# Substitutions in a minibinder designed against the acetolactate synthase small subunit

The starting design was a 67-residue minibinder that met its target, the acetolactate synthase small subunit, with one strand and one helix. Structures and binding outcomes described here were predicted computationally, and none was measured in an experiment.

Target sequence: MSIRRTISVIVLNEHGVLARISGLFAGRGYNIDTLTVAPIPESNFSRLSIVTSGDERVLEQIVKQLHKLIPTYKVIESGEFVEKEMALVKIPLGENFAGLEAILKSYNGIVTNTNENYIVVMVADDASRIESFLKSIKKFNPVDVVRGGSVIMDI

Starting design: MSADNYIFVVTIKRKDGKIFVHISVVDLNTGEEEVLLDEEFEESEQDEAFEKVFEYAEEFMEWVRRN

Folding the sequences together gives this model.
């Protein structure tokens, strides 16, 4: 039976720790959907977060092996997680912004910066909602889009 | 330059029997993304794709340790 899980590992920032973790995943009927590494501020640790799917028994063995690794500090397994992306969009200042504010409110988006020629708007949401947002603002002729990768956190 | 303000992000998508791997580092203060890898792999190459993901993640952690 295939299940989807978030595995969060707090590890010391040491050489070779991720190579050892990758070995636990090799050759075992599973998928990695996303992976993030975020330093834990003002510490020698990082949080490694992996959204994975696969056979429940295989995932359980991976989690058991993660608990045994010397460089790991804490392992958290969750079937629930939050995954968000961020996009920044540069839109030329023009004559007609009709509907832009309503679109921004619908996506909890904001104007982050302005100057005499442009505004920059930001949206942070699920990937599919970012795609919908980008489609909805095409009529404002955005001149640039920068899209960040996903961040994930278990709950 | 503080590593605390950067995150390493991998997204892996599957479509039409292929695996698409996107690897980037995001500056949390600016939202700017530096793309490190954007490659497709065949489904049969999954272990190779994941190995690359962890190699890039290791390089990021080395950078964090130094900074």
């Amino acid at each position: 039976m295939s299940i989807r899980r978030t595995i969060s590992v707090i590890v010391l920032n040491e050489h070779g720790v991720l190579a050892r973790i990758s070995g636990l995943f090799a050759g075992r009927g599973y998928n990695i959907d996303t992976l993030t590494v975020a330093p834990i501020p003002e510490s020698n640790f990082s949080r490694l977060s992996i959204v994975t799917s696969g056979d429940e028994r295989v995932l359980e063995q991976i989690v058991k092996q993660l608990h045994k690794l010397i460089p790991t500090y804490k392992v958290i397994e969750s079937g629930e997680f939050v995954e968000k992306e961020m996009a920044l969009v540069k839109i030329p200042l023009g004559e007609n912004f009709a509907g832009l504010e309503a679109i921004l409110k619908s996506y909890n988006g904001i104007v982050t910066n302005t100057n005499e020629n442009y505004i920059v708007v930001m949206v942070a949401d699920d990937a599919s909602r970012i795609e919908s947002f980008l489609k909805s603002i095409k009529k404002f002729n955005p001149v640039d889009v920068v899209r960040g990768g996903s961040v994930i956190m278990d709950i | 330059m503080s590593a605390d303000n950067y995150i390493f992000v991998v997204t892996i998508k599957r479509k039409d029997g292929k695996i698409f791997v996107h690897i980037s580092v995001v500056d949390l203060n600016t939202g700017e993304e530096e793309v490190l890898l954007d490659e497709e792999f065949e489904e049969s190459e999954q272990d190779e794709a994941f190995e690359k993901v962890f190699e890039y993640a290791e390089e990021f952690m080395e950078w964090v340790r130094r900074n």

The binder's first strand paired with a target strand, with binder F8, V10 and I12 making backbone hydrogen bonds to target V37, L35 and D33, respectively. Alongside it, the binder's first helix laid F50, F54, F60 and M61 across a largely nonpolar surface that included target L18, I32, L35 and V37. Binder D4, R14, Q46, E58 and E62 added hydrogen bonds around this patch.

Each mutant was made from, and compared with, the best design so far, termed the reference.

## 1. I12K

In simulations of the complex, the I12K mutant bound far less favorably than the reference and was discarded. Binder I12, on the pairing strand, had rested against target I32 and D33. The mutant could not be placed reliably, so its contacts were unknown. A long, charged lysine probably made a poor replacement for a nonpolar, β-branched residue suited to strand packing.

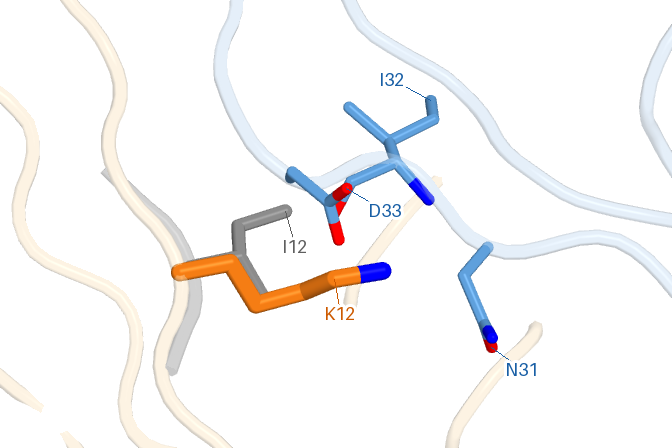
I12K overlaid on the earlier design's pose, with the old side chain in gray, the new one in orange, and target N31, I32 and D33 in blue. Each close-up shows one of several predicted models, with close polar atoms joined by dashes; the text goes by what most predictions agree on, which may be fewer bonds.

## 2. Y6M+F54Y

According to the prediction, Y6M+F54Y made the binder much worse at holding the target, and neither substitution was kept. Binder Y6 had only grazed target P39, whereas F54 had sat among target L18, S22, I32 and L35. No dependable binding arrangement emerged. Burying a tyrosine hydroxyl in that mostly nonpolar site may have been costly, although Y6M could also have contributed.

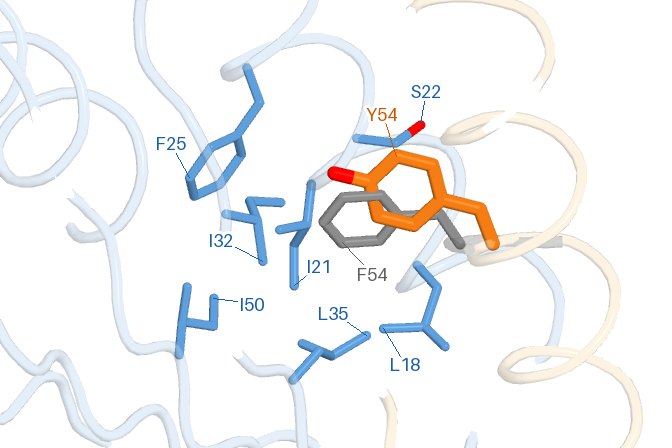
F54Y with target L18, I21, S22, F25, I32, L35 and I50.

## 3. D4R+D47L

In the computed complex, D4R+D47L appeared to compromise binding, and the reference stood. At binder loop position 4, arginine gave up packing against target P41 and a hydrogen bond to the E42 backbone, bonding to the target S43 backbone instead. Helix residue 47 exchanged a glancing contact with target G27 for packing against A26. That added packing may have been too little to offset the altered loop contacts.

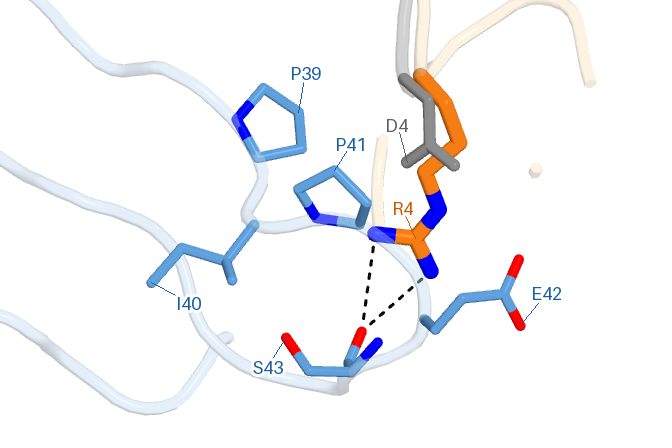
D4R beside the target segment from P39 to S43.

## 4. F8Y

The substitution F8Y was made, and the predicted outcome was essentially no change in binding. Like phenylalanine, tyrosine at this strand position covered target L35 and V37 and kept the backbone bond to V37, suggesting that the shared ring did the packing. Elsewhere, binder V53 reached target L35, while binder E58 stopped packing against target G16. The reference retained F8.

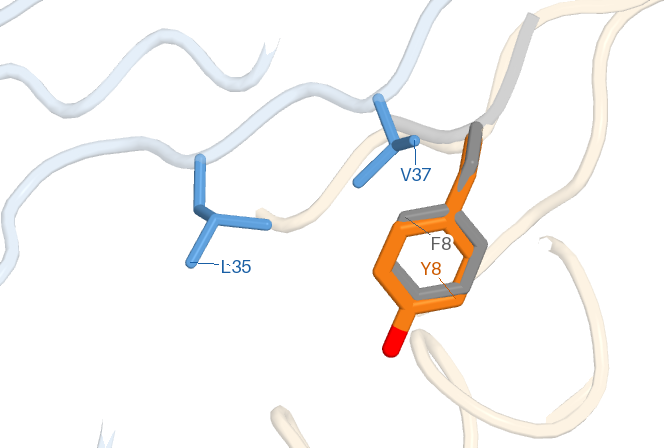
F8Y with target L35 and V37.

## 5. D4E+E58D

Overall, D4E+E58D moved predicted binding in neither direction and was not adopted. Both substitutions preserved a negative charge. Binder E4 kept the contacts with target P41 and E42. In the helix, D58 still hydrogen-bonded to the backbone of target G16 and L18 and also touched H15. Either length of acidic side chain seemed adequate.

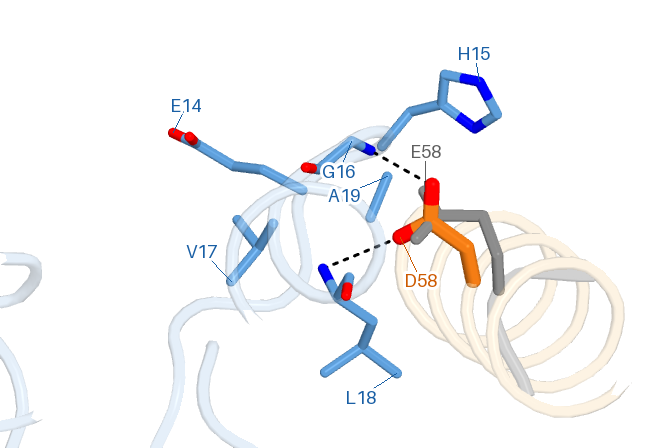
E58D beside target residues E14 to A19.

## 6. E58D+E62D

The modelled E58D+E62D mutant bound about as favorably as the reference, which was retained. Binder D58 kept its hydrogen bond to the target G16 backbone but lost that to L18. A helical turn away, D62 remained bonded to target H15 and also packed against it, and binder D47 met target A26. These small gains and losses may have cancelled.

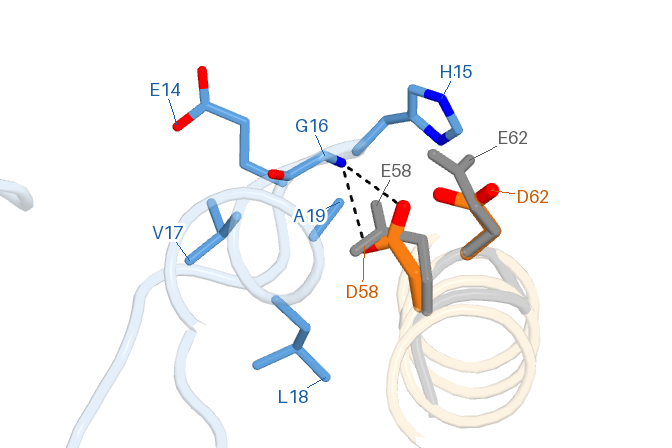
E58D+E62D near target H15, G16, L18 and their neighbors.

## 7. I12V+Q46R

By the prediction, I12V+Q46R made the binder better at holding the target, and this mutant became the reference. Binder V12, smaller than isoleucine but still nonpolar and β-branched, preserved the packing against target I32 and D33 and the backbone pairing. Helix residue 46 traded a hydrogen bond to the target Y30 backbone for contact with G29. The contacts offered no clear reason for the gain, and neither substitution was tested alone.

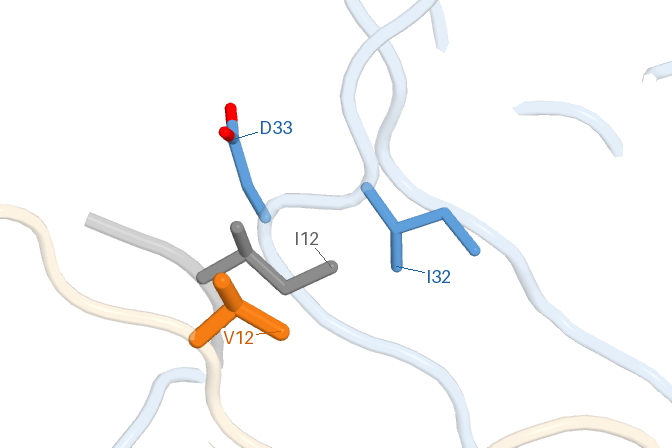
I12V with target I32 and D33.

## 8. K13Y+F54V

In the calculations, K13Y+F54V appeared to compromise binding severely, and it was set aside. In the reference, strand residue K13 had merely brushed target R147, while binder F54 had contacted target S22, F25, I32 and L35. The mutant's position on the target was uncertain. Valine was plausibly too short to fill the ring's place, though an effect of K13Y could not be excluded.

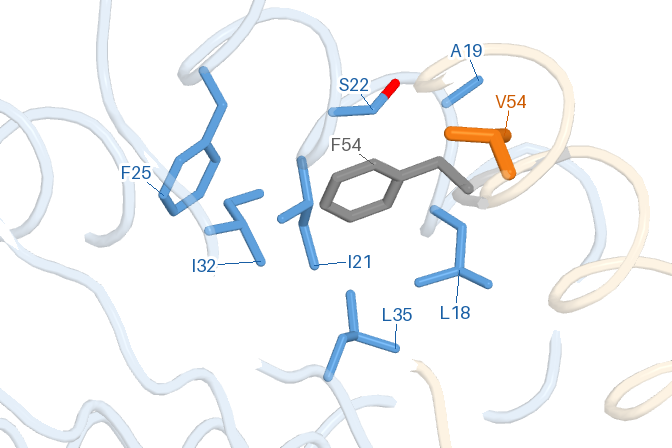
F54V with surrounding target residues, including L18, S22, F25, I32 and L35.

## 9. F50N

F50N was introduced, and the computed result was an improvement in binding. The phenylalanine of the binder helix had lain against target Y30, N31 and I32. Asparagine stayed in contact with Y30 and I32 and added a hydrogen bond to the Y30 backbone, suggesting that a small polar group suited this edge of the patch.

Binder R14 also gained a hydrogen bond to the target I32 backbone and a salt bridge with D33. These additions presumably outweighed a new close approach between two positive charges, binder K13 and target R147. F50N was carried forward.

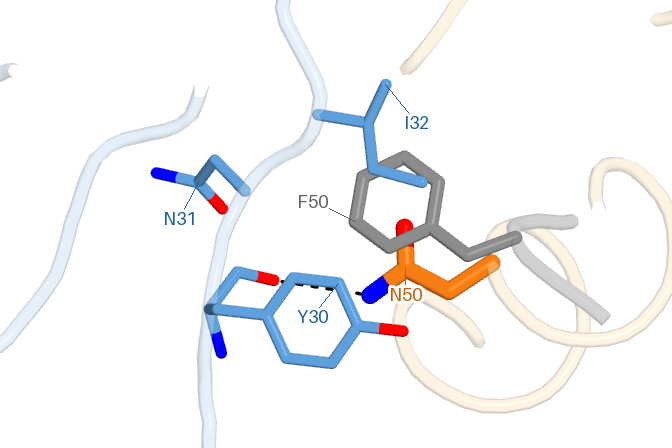
F50N with target Y30, N31 and I32.

## 10. E62Y

On balance, E62Y pushed predicted binding downward and was dropped. Helix residue E62 had packed against and hydrogen-bonded to target H15, which tyrosine scarcely reached. Losing this polar contact was the likeliest cause. Binder M61 also shifted from target S46 to V11, binder E58 met target H15, and binder K13 no longer lay close to target R147, but these rearrangements did not compensate.

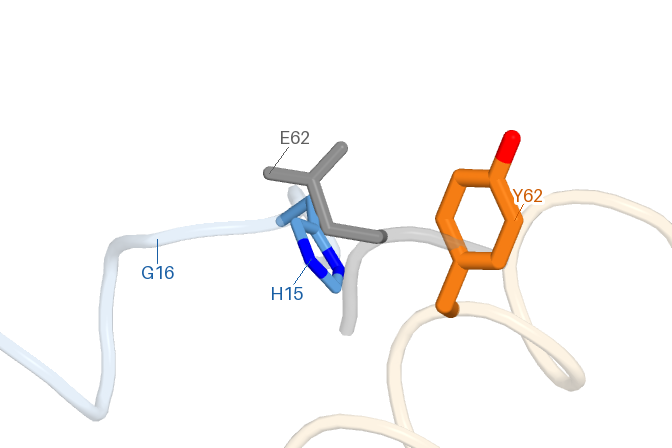
E62Y with target H15 and G16.

## 11. F8Q+E62R

In simulations, the F8Q+E62R mutant bound far less favorably than the reference and was rejected. Binder Q8 kept the backbone bond to target V37 but no longer covered L35 or V37, and neighboring binder V9 lost contact with target T36. Binder R62 still hydrogen-bonded to target H15, without packing against it. Loss of nonpolar contact along the strand was a plausible cause, although the charge reversal at position 62 may have shared in it.

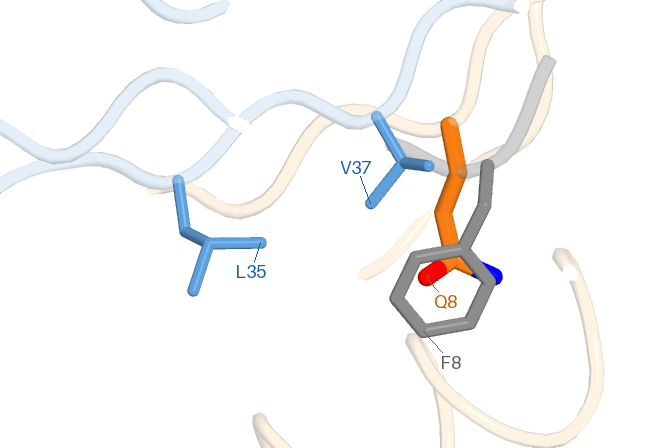
F8Q with target L35 and V37.

## 12. V53M+F54E

The prediction indicated that V53M+F54E left the binder much worse at holding the target, so the reference was unchanged. Binder M53 kept target I32 but lost L35. Binder E54 hydrogen-bonded to target S22 while giving up F25 and L35. The binder strand lost contacts too, including that between F8 and target L35. A hydrogen bond probably could not repay the cost of bringing a charge to this nonpolar surface, though the two helix substitutions were not separated.

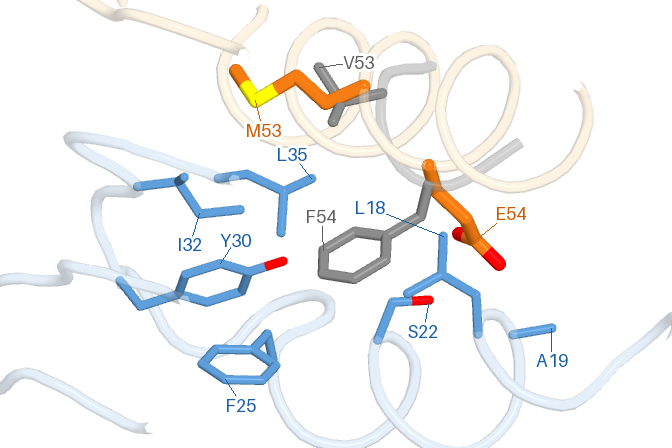
V53M+F54E with target residues including S22, F25, I32 and L35.

## 13. E58G+M61V

As modelled, E58G+M61V appeared to boost binding, and the mutant became the reference. Glycine removed the hydrogen bonds from binder E58 to the backbone of target G16, L18 and A19, and only skimmed L18. Binder V61 kept target N13 and L18 but lost V37 and S46. Meanwhile, binder F54 and A57 both gained contact with target L18. The smaller side chains may have let the helix settle more closely over that leucine, but the benefit could be assigned only to the pair.

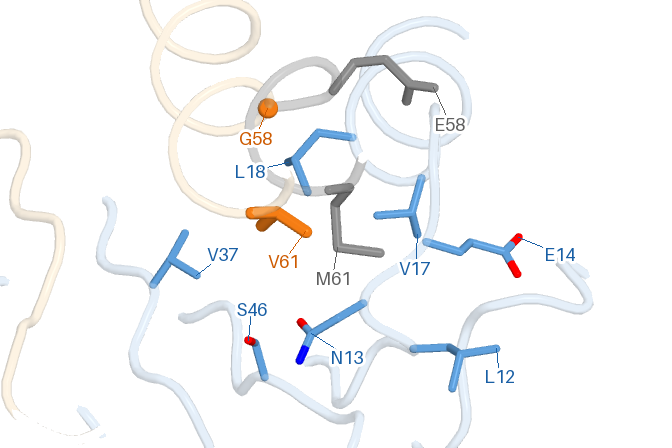
E58G+M61V with target residues including N13, L18, V37 and S46.

## 14. F8M+R65Y

F8M+R65Y was introduced, and the predicted outcome was a steep decline in binding. Binder M8 retained the backbone bond to target V37 but lost the packing against L35 and V37. At the helix end, Y65 kept target N13 and lost E14. The binder shifted on the target, separating its F54 from target L35 and breaking the bond from R14 to the target I32 backbone. The lost packing suggested that position 8 needed a ring as well as nonpolar character, although R65Y may have contributed. Neither substitution was kept.

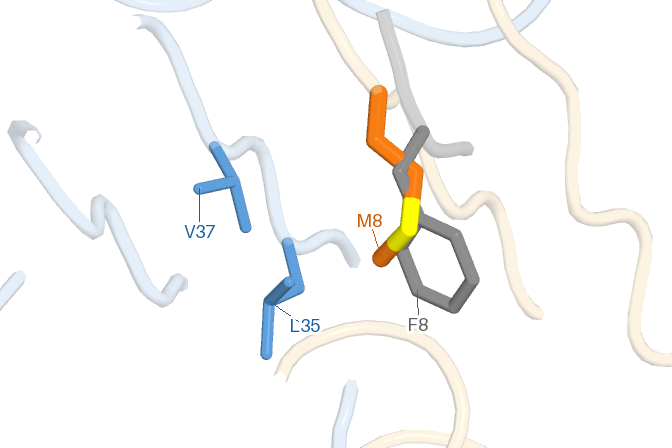
F8M with target L35 and V37.

## 15. I19L

In effect, I19L left predicted binding where it was, and it was not adopted. Position 19, on the binder's second strand, made no persistent target contact with either side chain, which probably explained the tolerance. Elsewhere, binder R46 gained a hydrogen bond to the target Y30 backbone, and binder V12 stopped packing against target D33.

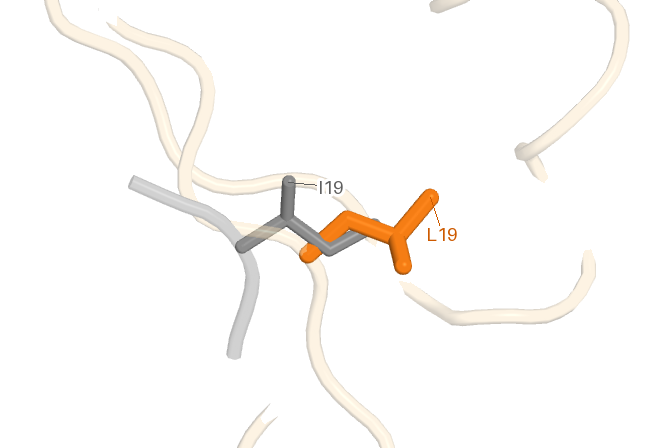
I19L, with no target residue near enough to be drawn.

## 16. F54V+R65Q

The simulated F54V+R65Q mutant bound much less favorably than the reference and was discarded. Binder F54 had reached target L18, S22, F25, I32, L35 and I50, whereas valine reached only L18 and S22. Binder Q65 kept target N13 but lost E14, and binder R46 gained a bond to the target Y30 backbone. F54V had now accompanied large predicted losses with two different partners, which implicated the missing ring without isolating it.

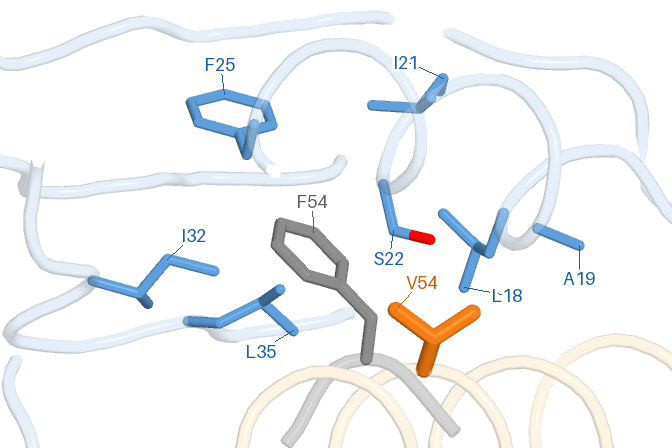
F54V with target L18, A19, I21, S22, F25, I32 and L35.

## 17. D16G

According to the prediction, D16G made the binder no better or worse at holding the target, and the reference was retained. Neither aspartate nor glycine in this binder loop engaged the target consistently, so the lost charge and added flexibility seemed to matter little.

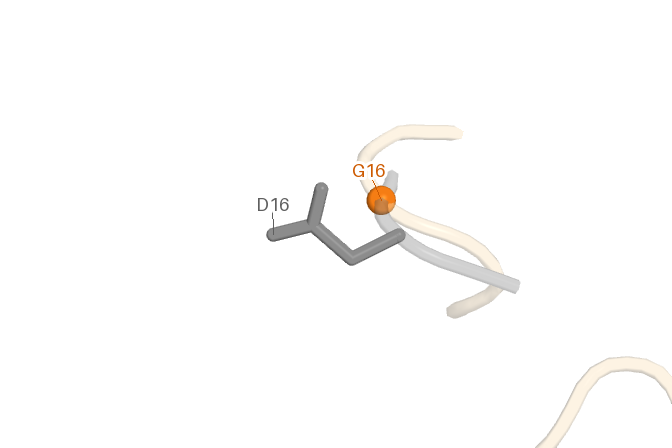
D16G, with no target residue close enough to be shown.

## The final design

The best design was mutant 13, which carried I12V+Q46R+F50N+E58G+M61V relative to the start. It was predicted to bind far better than the starting design, and its interface was modelled with confidence.

Final sequence: MSADNYIFVVTVKRKDGKIFVHISVVDLNTGEEEVLLDEEFEESERDEANEKVFEYAGEFVEWVRRN

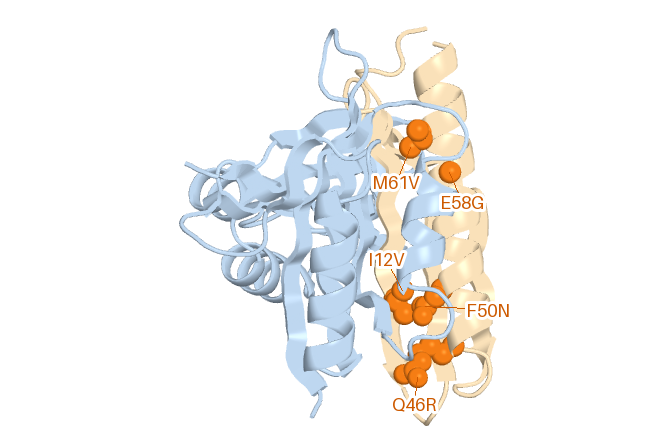
The whole final complex, with the target in pale blue, the binder in pale orange and the side chains that differ from the start as orange spheres.

## What the predictions favored

The predictions favored a binder strand paired through positions 8, 10 and 12 with target V37, L35 and D33, backed by nonpolar side chains. Position 8 suited phenylalanine or tyrosine, while double mutants carrying glutamine or methionine fared poorly despite keeping the backbone bond. Position 12 accepted isoleucine or valine, but not lysine.

On the binder helix, F54 appeared to be the main anchor, filling the site lined by target L18, F25, I32, L35 and I50. Every mutant that replaced it, whether with tyrosine, valine or glutamate, was predicted to bind far worse, although each carried a second substitution. Small residues at binder positions 58 and 61 were favored together near target L18, even at the expense of hydrogen bonds.

At the rim, the predictions favored polar binder residues with specific partners: N50 for the target Y30 backbone, R14 for target N31 and D33, and an acidic residue at position 62 for target H15. The changes to avoid were those that put charge into the nonpolar center, removed the rings at positions 8 or 54, or gave up the hydrogen bond to target H15.